The target is an L,D-TPase catalytic domain-containing protein from Streptomycetaceae.

Target sequence: MAGAAGCSAGGLDGVLGKSRSPADAIRVSPDDDMKGVRADERIEVKVPDGRLESVKVVRTQDAQEFDVPGRIDEDGMAWRPLDEGPLALAARYKVDAVAMDGHGRRSARHTTFTTYVPDERFIGYVTPENRATVGTGMIVSLEFNREIENRAAVQRAIHVTAHPAVDIEPHWFGKTRVDFRPEEYWKPGTKVTVGLRLRDVQAARGVYGLQDKSFSFTVGRSQESLVDAAEHTMEVRRDGEVISTVPITAGAPKTTTYNGKMVVTEMLEVTRMNSRTVGFGGEYDIPDVPHAMRLTTSGTFLHGNYWSPDAPGNTNVSHGCVGLRDVKGGSSRTPAGWFFDRSLIGDVVEVVNSNDKKVAPDNGLGGWNMDWKEWRRES

Starting binder sequence: MKKSELAQRSYMVRLMYRFLEAEVEEQGEENPELAREAKELFEELAKNKDLKKGEKKLEELIRKYPL

The structures were all modeled, so every effect on binding described here is a prediction, not a measurement.

The first round changed A to V at position 7 and E to Q at position 25, and computed binding stayed about level. Both binder residues had been peripheral, A7 grazing the target's L268, T271 and R294, and E25 brushing its R131. Neither replacement held a steady contact, which suggested that little had depended on those light touches. The starting binder remained the best design so far.

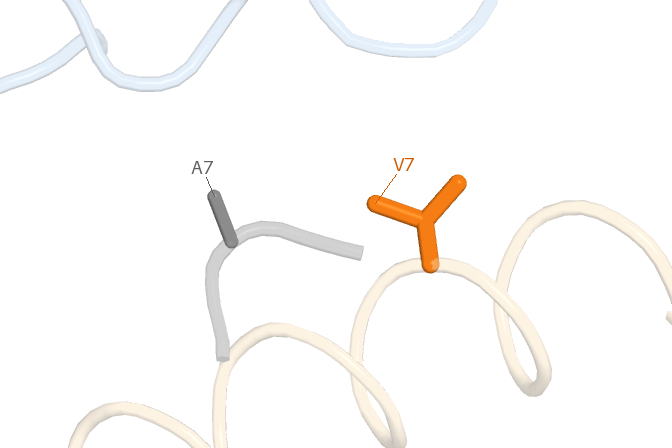
A to V at binder position 7, with the old binder laid onto the new pose, the old side chain gray and the new one orange; target residues, blue in the close-ups, are too distant to be drawn here. Throughout, dashed lines are the polar contacts of just the one model drawn; a bond that most other predictions lack is treated as absent in the text.

Round two combined Y to I at position 11, E to K at position 23 and L to F at position 58. Computed binding fell sharply, leaving no reliable pose, and the variant was dropped. Binder Y11 had rested against target E143 and T297, and binder L58 against target I123 and Y125. The binder's E23 had formed a salt bridge with the target's K213, so a lysine there may have turned attraction into repulsion, though the other substitutions could also have been responsible.

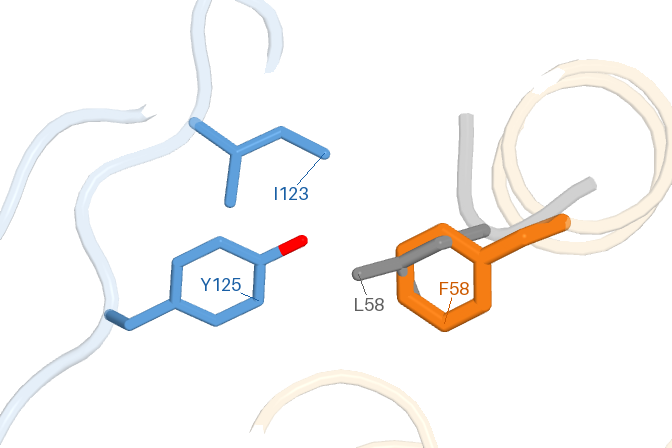
L to F at binder position 58, with target I123 and Y125.

Next came E to A at position 55 and E to N at position 59, and computed binding went down steeply. Both glutamates, on the binder's fourth helix, had paired with target R146. The variant could not be placed with confidence, plausibly because that arginine had lost both acidic partners at once, and it was set aside.

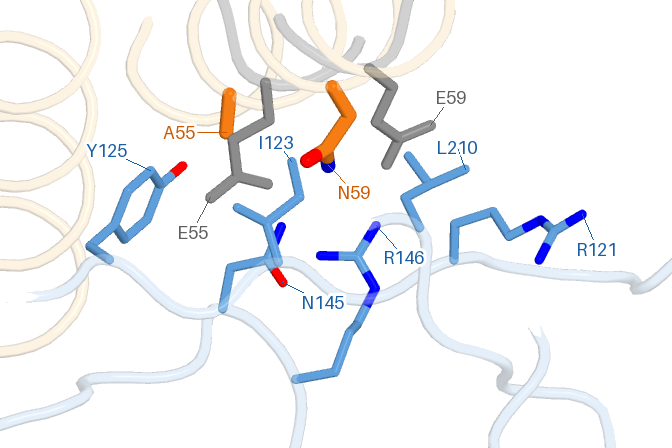
E to N at binder position 59 and E to A at position 55, laid onto the earlier design's pose, with target residues including N145 and R146.

With A to T at position 22, I to E at position 62 and L to Q at position 67, computed binding hardly moved. Binder E62 kept isoleucine's contacts with target I123, L210 and Q211 and added a salt bridge to K213, while binder Q67 hydrogen-bonded to the backbone of target D212. However, binder T22 only skimmed target E129, and the fourth helix gave up some nonpolar contacts. Gains and losses may have canceled, and the starting design stayed in place.

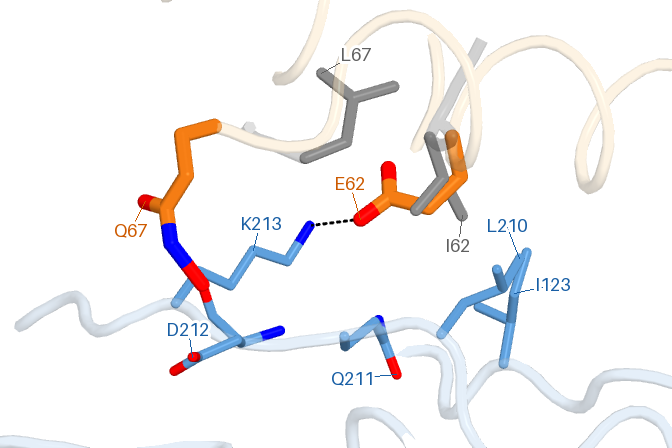
I to E at binder position 62 and L to Q at position 67, with target I123, L210, Q211, D212 and K213.

Round five tried R to L at position 14, E to L at position 26 and E to R at position 55. A large drop in computed binding followed, with no dependable pose, and none was kept. Binder R14 had been salt-bridged to target E266, and binder E26 hydrogen-bonded to target N130; leucine could supply neither interaction. The new arginine at 55 may also have been repelled by target R146.

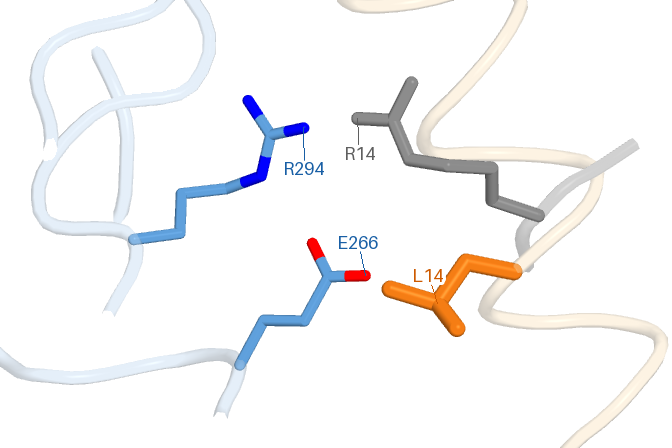
R to L at binder position 14, with target E266 and R294.

Round six changed F to Y at position 19 and E to D at position 59, and computed binding went up. Binder Y19 still leaned on target Y125, but now also touched V126 and hydrogen-bonded to Q211 and K213. The shorter D59 retained the salt bridge to target R146, although binder E55 lost its own. The added hydroxyl offered the likeliest explanation, since it could reach polar partners while preserving the ring contact, but it was not tested alone. This became the best design so far.

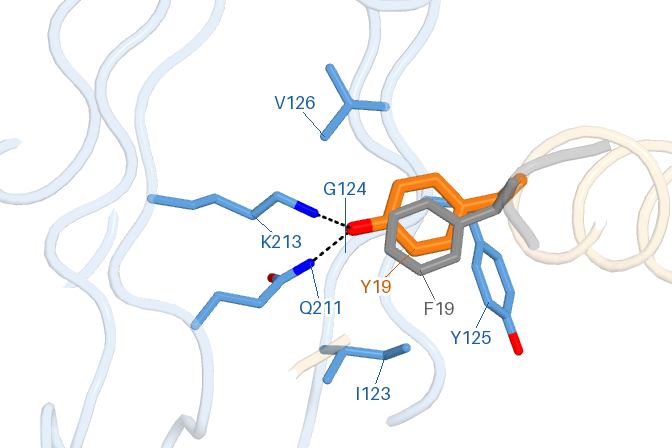
F to Y at binder position 19, with target residues including Y125, V126, Q211 and K213.

On that background, S to W at position 4, D to E at position 59 and R to H at position 63 brought computed binding down. Binder W4 reached target T297 and N363, and E59 still paired with target R146. Binder H63 traded arginine's hydrogen bond to the target's D119 backbone for contacts with R121 and N145. The pose shifted and binder Y19 lost its hold on target V126 and K213, which may have outweighed the new contacts. The round-six design was retained.

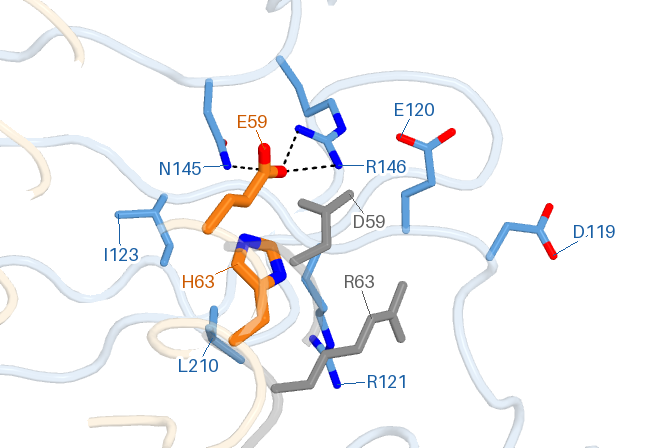
R to H at binder position 63 and D to E at position 59, with target residues including D119, R121, N145 and R146.

Round eight paired L to F at position 15 with E to D at position 26, and computed binding dropped a long way. Binder F15 extended leucine's contacts with target Y125 and E143 to V126 and T127, while D26 kept the bonds to target N130 and R131. Yet the binder moved, taking its M12 off target Y125 and its I62 off target L210. The bulkier ring or the shorter acid may have forced a poorer overall fit, and both were discarded.

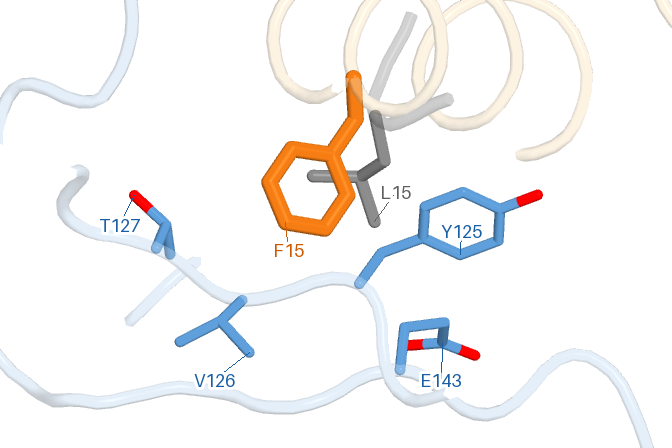
L to F at binder position 15, with target Y125, V126, T127 and E143.

Changing R to I at position 14 and I to G at position 62 also sent computed binding far down. Binder I14 found no steady partner in place of target E266. Binder G62, lacking a side chain, lost target I123 and scarcely reached L210; glycine also tends to destabilize helices. In the shifted pose, binder R18 engaged target E266, apparently without making up the loss. Neither substitution went forward.

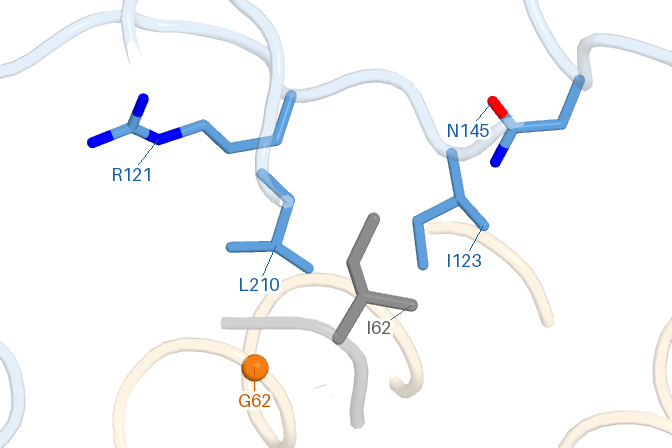
I to G at binder position 62, with target R121, I123, N145 and L210.

Round ten brought K to R at position 3, Q to N at position 8 and Y to F at position 19. Computed binding went down heavily, and the variant was rejected. Binder R3 gained a salt bridge to target E129, and N8 stayed beside target R272 and T277. Binder F19 still met target Y125 but could not hydrogen-bond to Q211 or K213, and binder E26 lost its hydrogen bond to target N130. This fitted a useful role for the tyrosine hydroxyl, though the starting binder had also carried F19, so the other substitutions may have contributed.

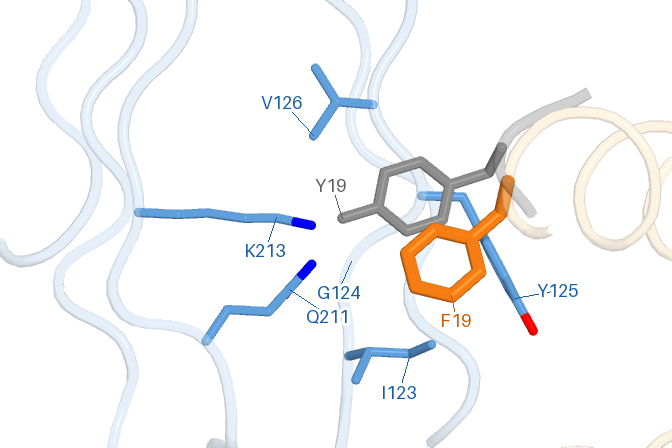
Y to F at binder position 19, with target residues including Y125, V126, Q211 and K213.

After R to Y at position 14 and E to L at position 26, computed binding was much lower and the pose too uncertain to read. The binder had given up the charges that paired with target E266 and R131, along with its hydrogen bond to target N130. Losing polar anchors at well-separated points along its second helix probably explained the fall, and the round-six design stood.

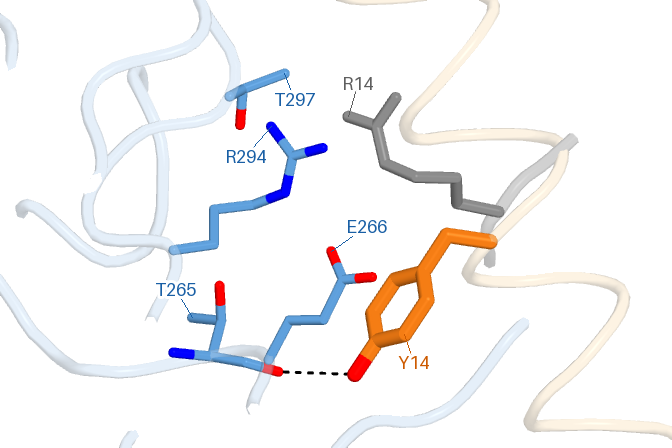
R to Y at binder position 14, with target T265, E266, R294 and T297.

Round twelve changed L to D at position 51 and D to E at position 59, and computed binding rose. Binder position 51 had no lasting target contact before or after. The restored E59 kept the salt bridge to target R146 and added a hydrogen bond to N145, perhaps helped by its longer reach. But the same substitution had been part of the decline in round seven, so its value may have depended on context, or D51 may have acted indirectly. Both were carried into the new best design so far.

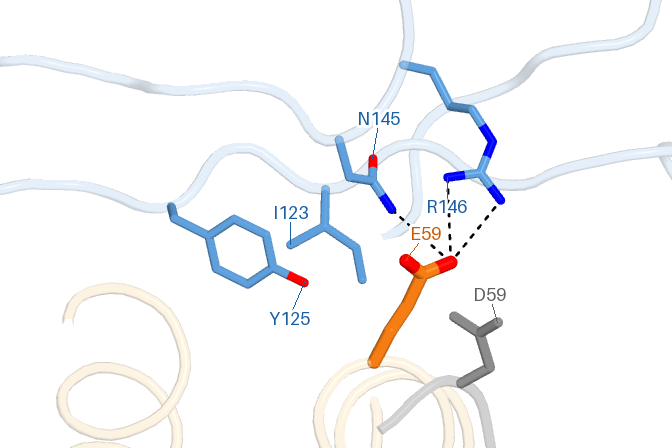
D to E at binder position 59, with the old binder laid onto the new pose and target I123, Y125, N145 and R146.

The next round combined R to A at position 14, R to E at position 18 and E to R at position 23. Computed binding plunged, no credible pose emerged, and the variant was abandoned. Both binder arginines had paired with target E266, and binder E23 with target K213. The substitutions removed those attractions and would have set like charges against both target residues, a plausible cause of the drop.

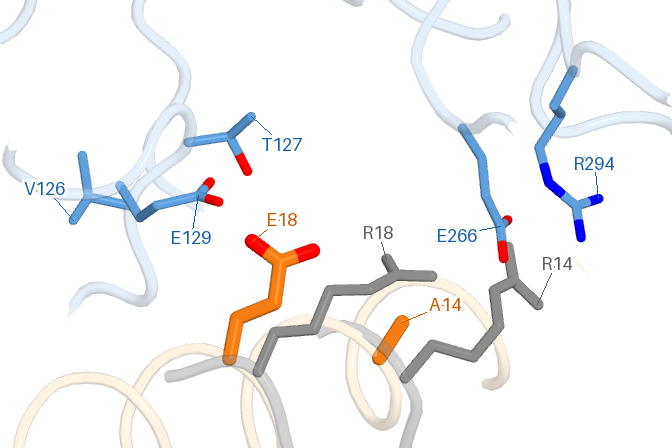
R to E at binder position 18 and R to A at position 14, laid onto the earlier design's pose, with target residues including E129, E266 and R294.

Round fourteen introduced Q to R at position 27, K to E at position 53 and P to G at position 66, and computed binding went up. The substituted residues' own contacts did not explain it. Binder R27 sat near the like charge of target K213, E53 had no steady target partner, and G66 lost most of proline's contact with target D62 and L210. Elsewhere, binder Y11 gained a hydrogen bond to target E143, binder R14 settled against target E266, and binder Y19 regained target V126, hinting at an indirect improvement in fit. This became the best design so far.

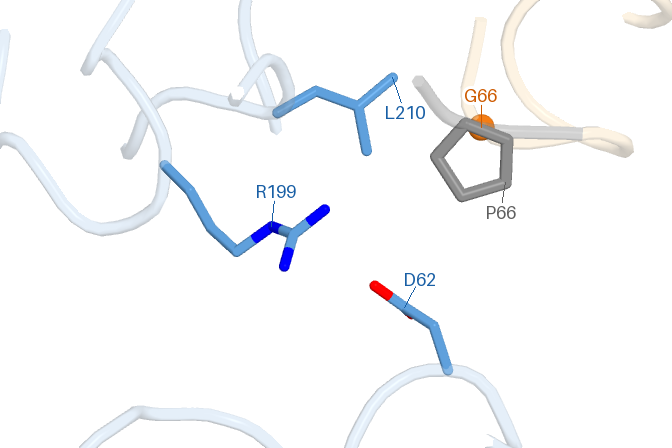
P to G at binder position 66, with target D62, R199 and L210.

Round fifteen changed R to V at position 14 and E to R at position 59, and computed binding fell steeply, with no trustworthy pose. Valine could not replace the salt bridge to target E266, and arginine would have put a positive charge beside target R146, where glutamate had bonded to both it and N145. Either could have caused the loss, and neither was kept.

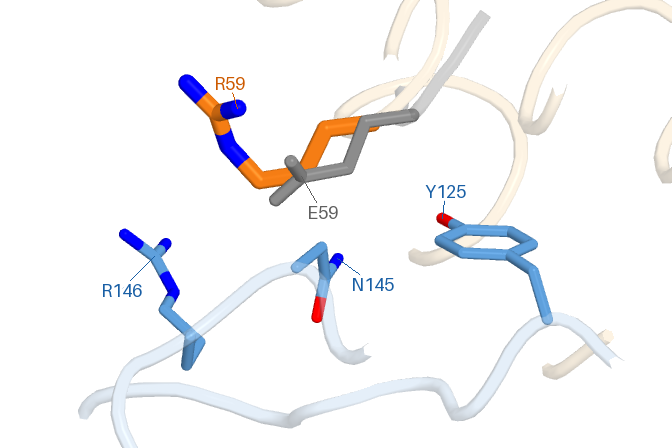
E to R at binder position 59, with target Y125, N145 and R146.

The best design overall was therefore the one from round fourteen, with computed binding far above the start and a confidently modeled interface. It differed from the starting binder by Y19, R27, D51, E53 and G66, position 59 having returned to glutamate.

Final binder sequence: MKKSELAQRSYMVRLMYRYLEAEVEERGEENPELAREAKELFEELAKNKDDKEGEKKLEELIRKYGL

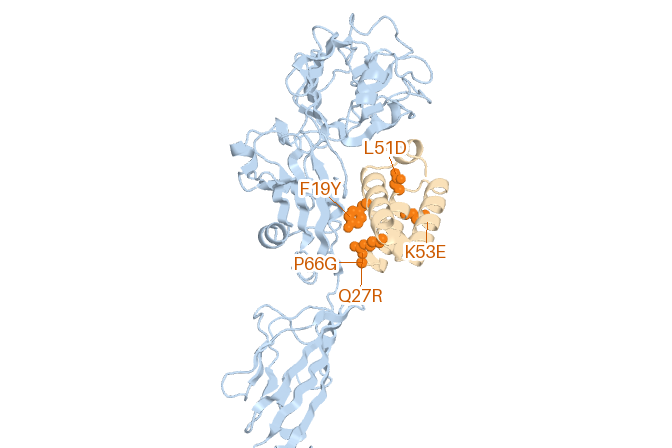
The final complex, with the target pale blue, the binder pale orange and the side chains that differ from the start as orange spheres.

Taken together, the predictions favored a nonpolar core with matched charges around it. Binder M12, L15, M16, Y19 and I62 gathered around target Y125, with I62 also covering target I123, while binder Y11 met target E143 and T297. Tyrosine appeared preferable at 19, where its hydroxyl reached target Q211 and K213. Around this core, the models favored arginines at 14 and 18 for target E266, and glutamates at 23 for target K213, at 26 for N130 and R131, and at 59 for N145 and R146, although aspartate also served at 59.

The predictions argued most consistently against replacing binder R14: every variant that did so lost heavily in computed binding, despite removing a like charge near target R294. They also disfavored charge reversals at binder positions 18, 23 and 59, removing both acids near target R146, leucine at 26, phenylalanine at 15 and glycine at 62. Since every round combined substitutions, each of these preferences remained an inference.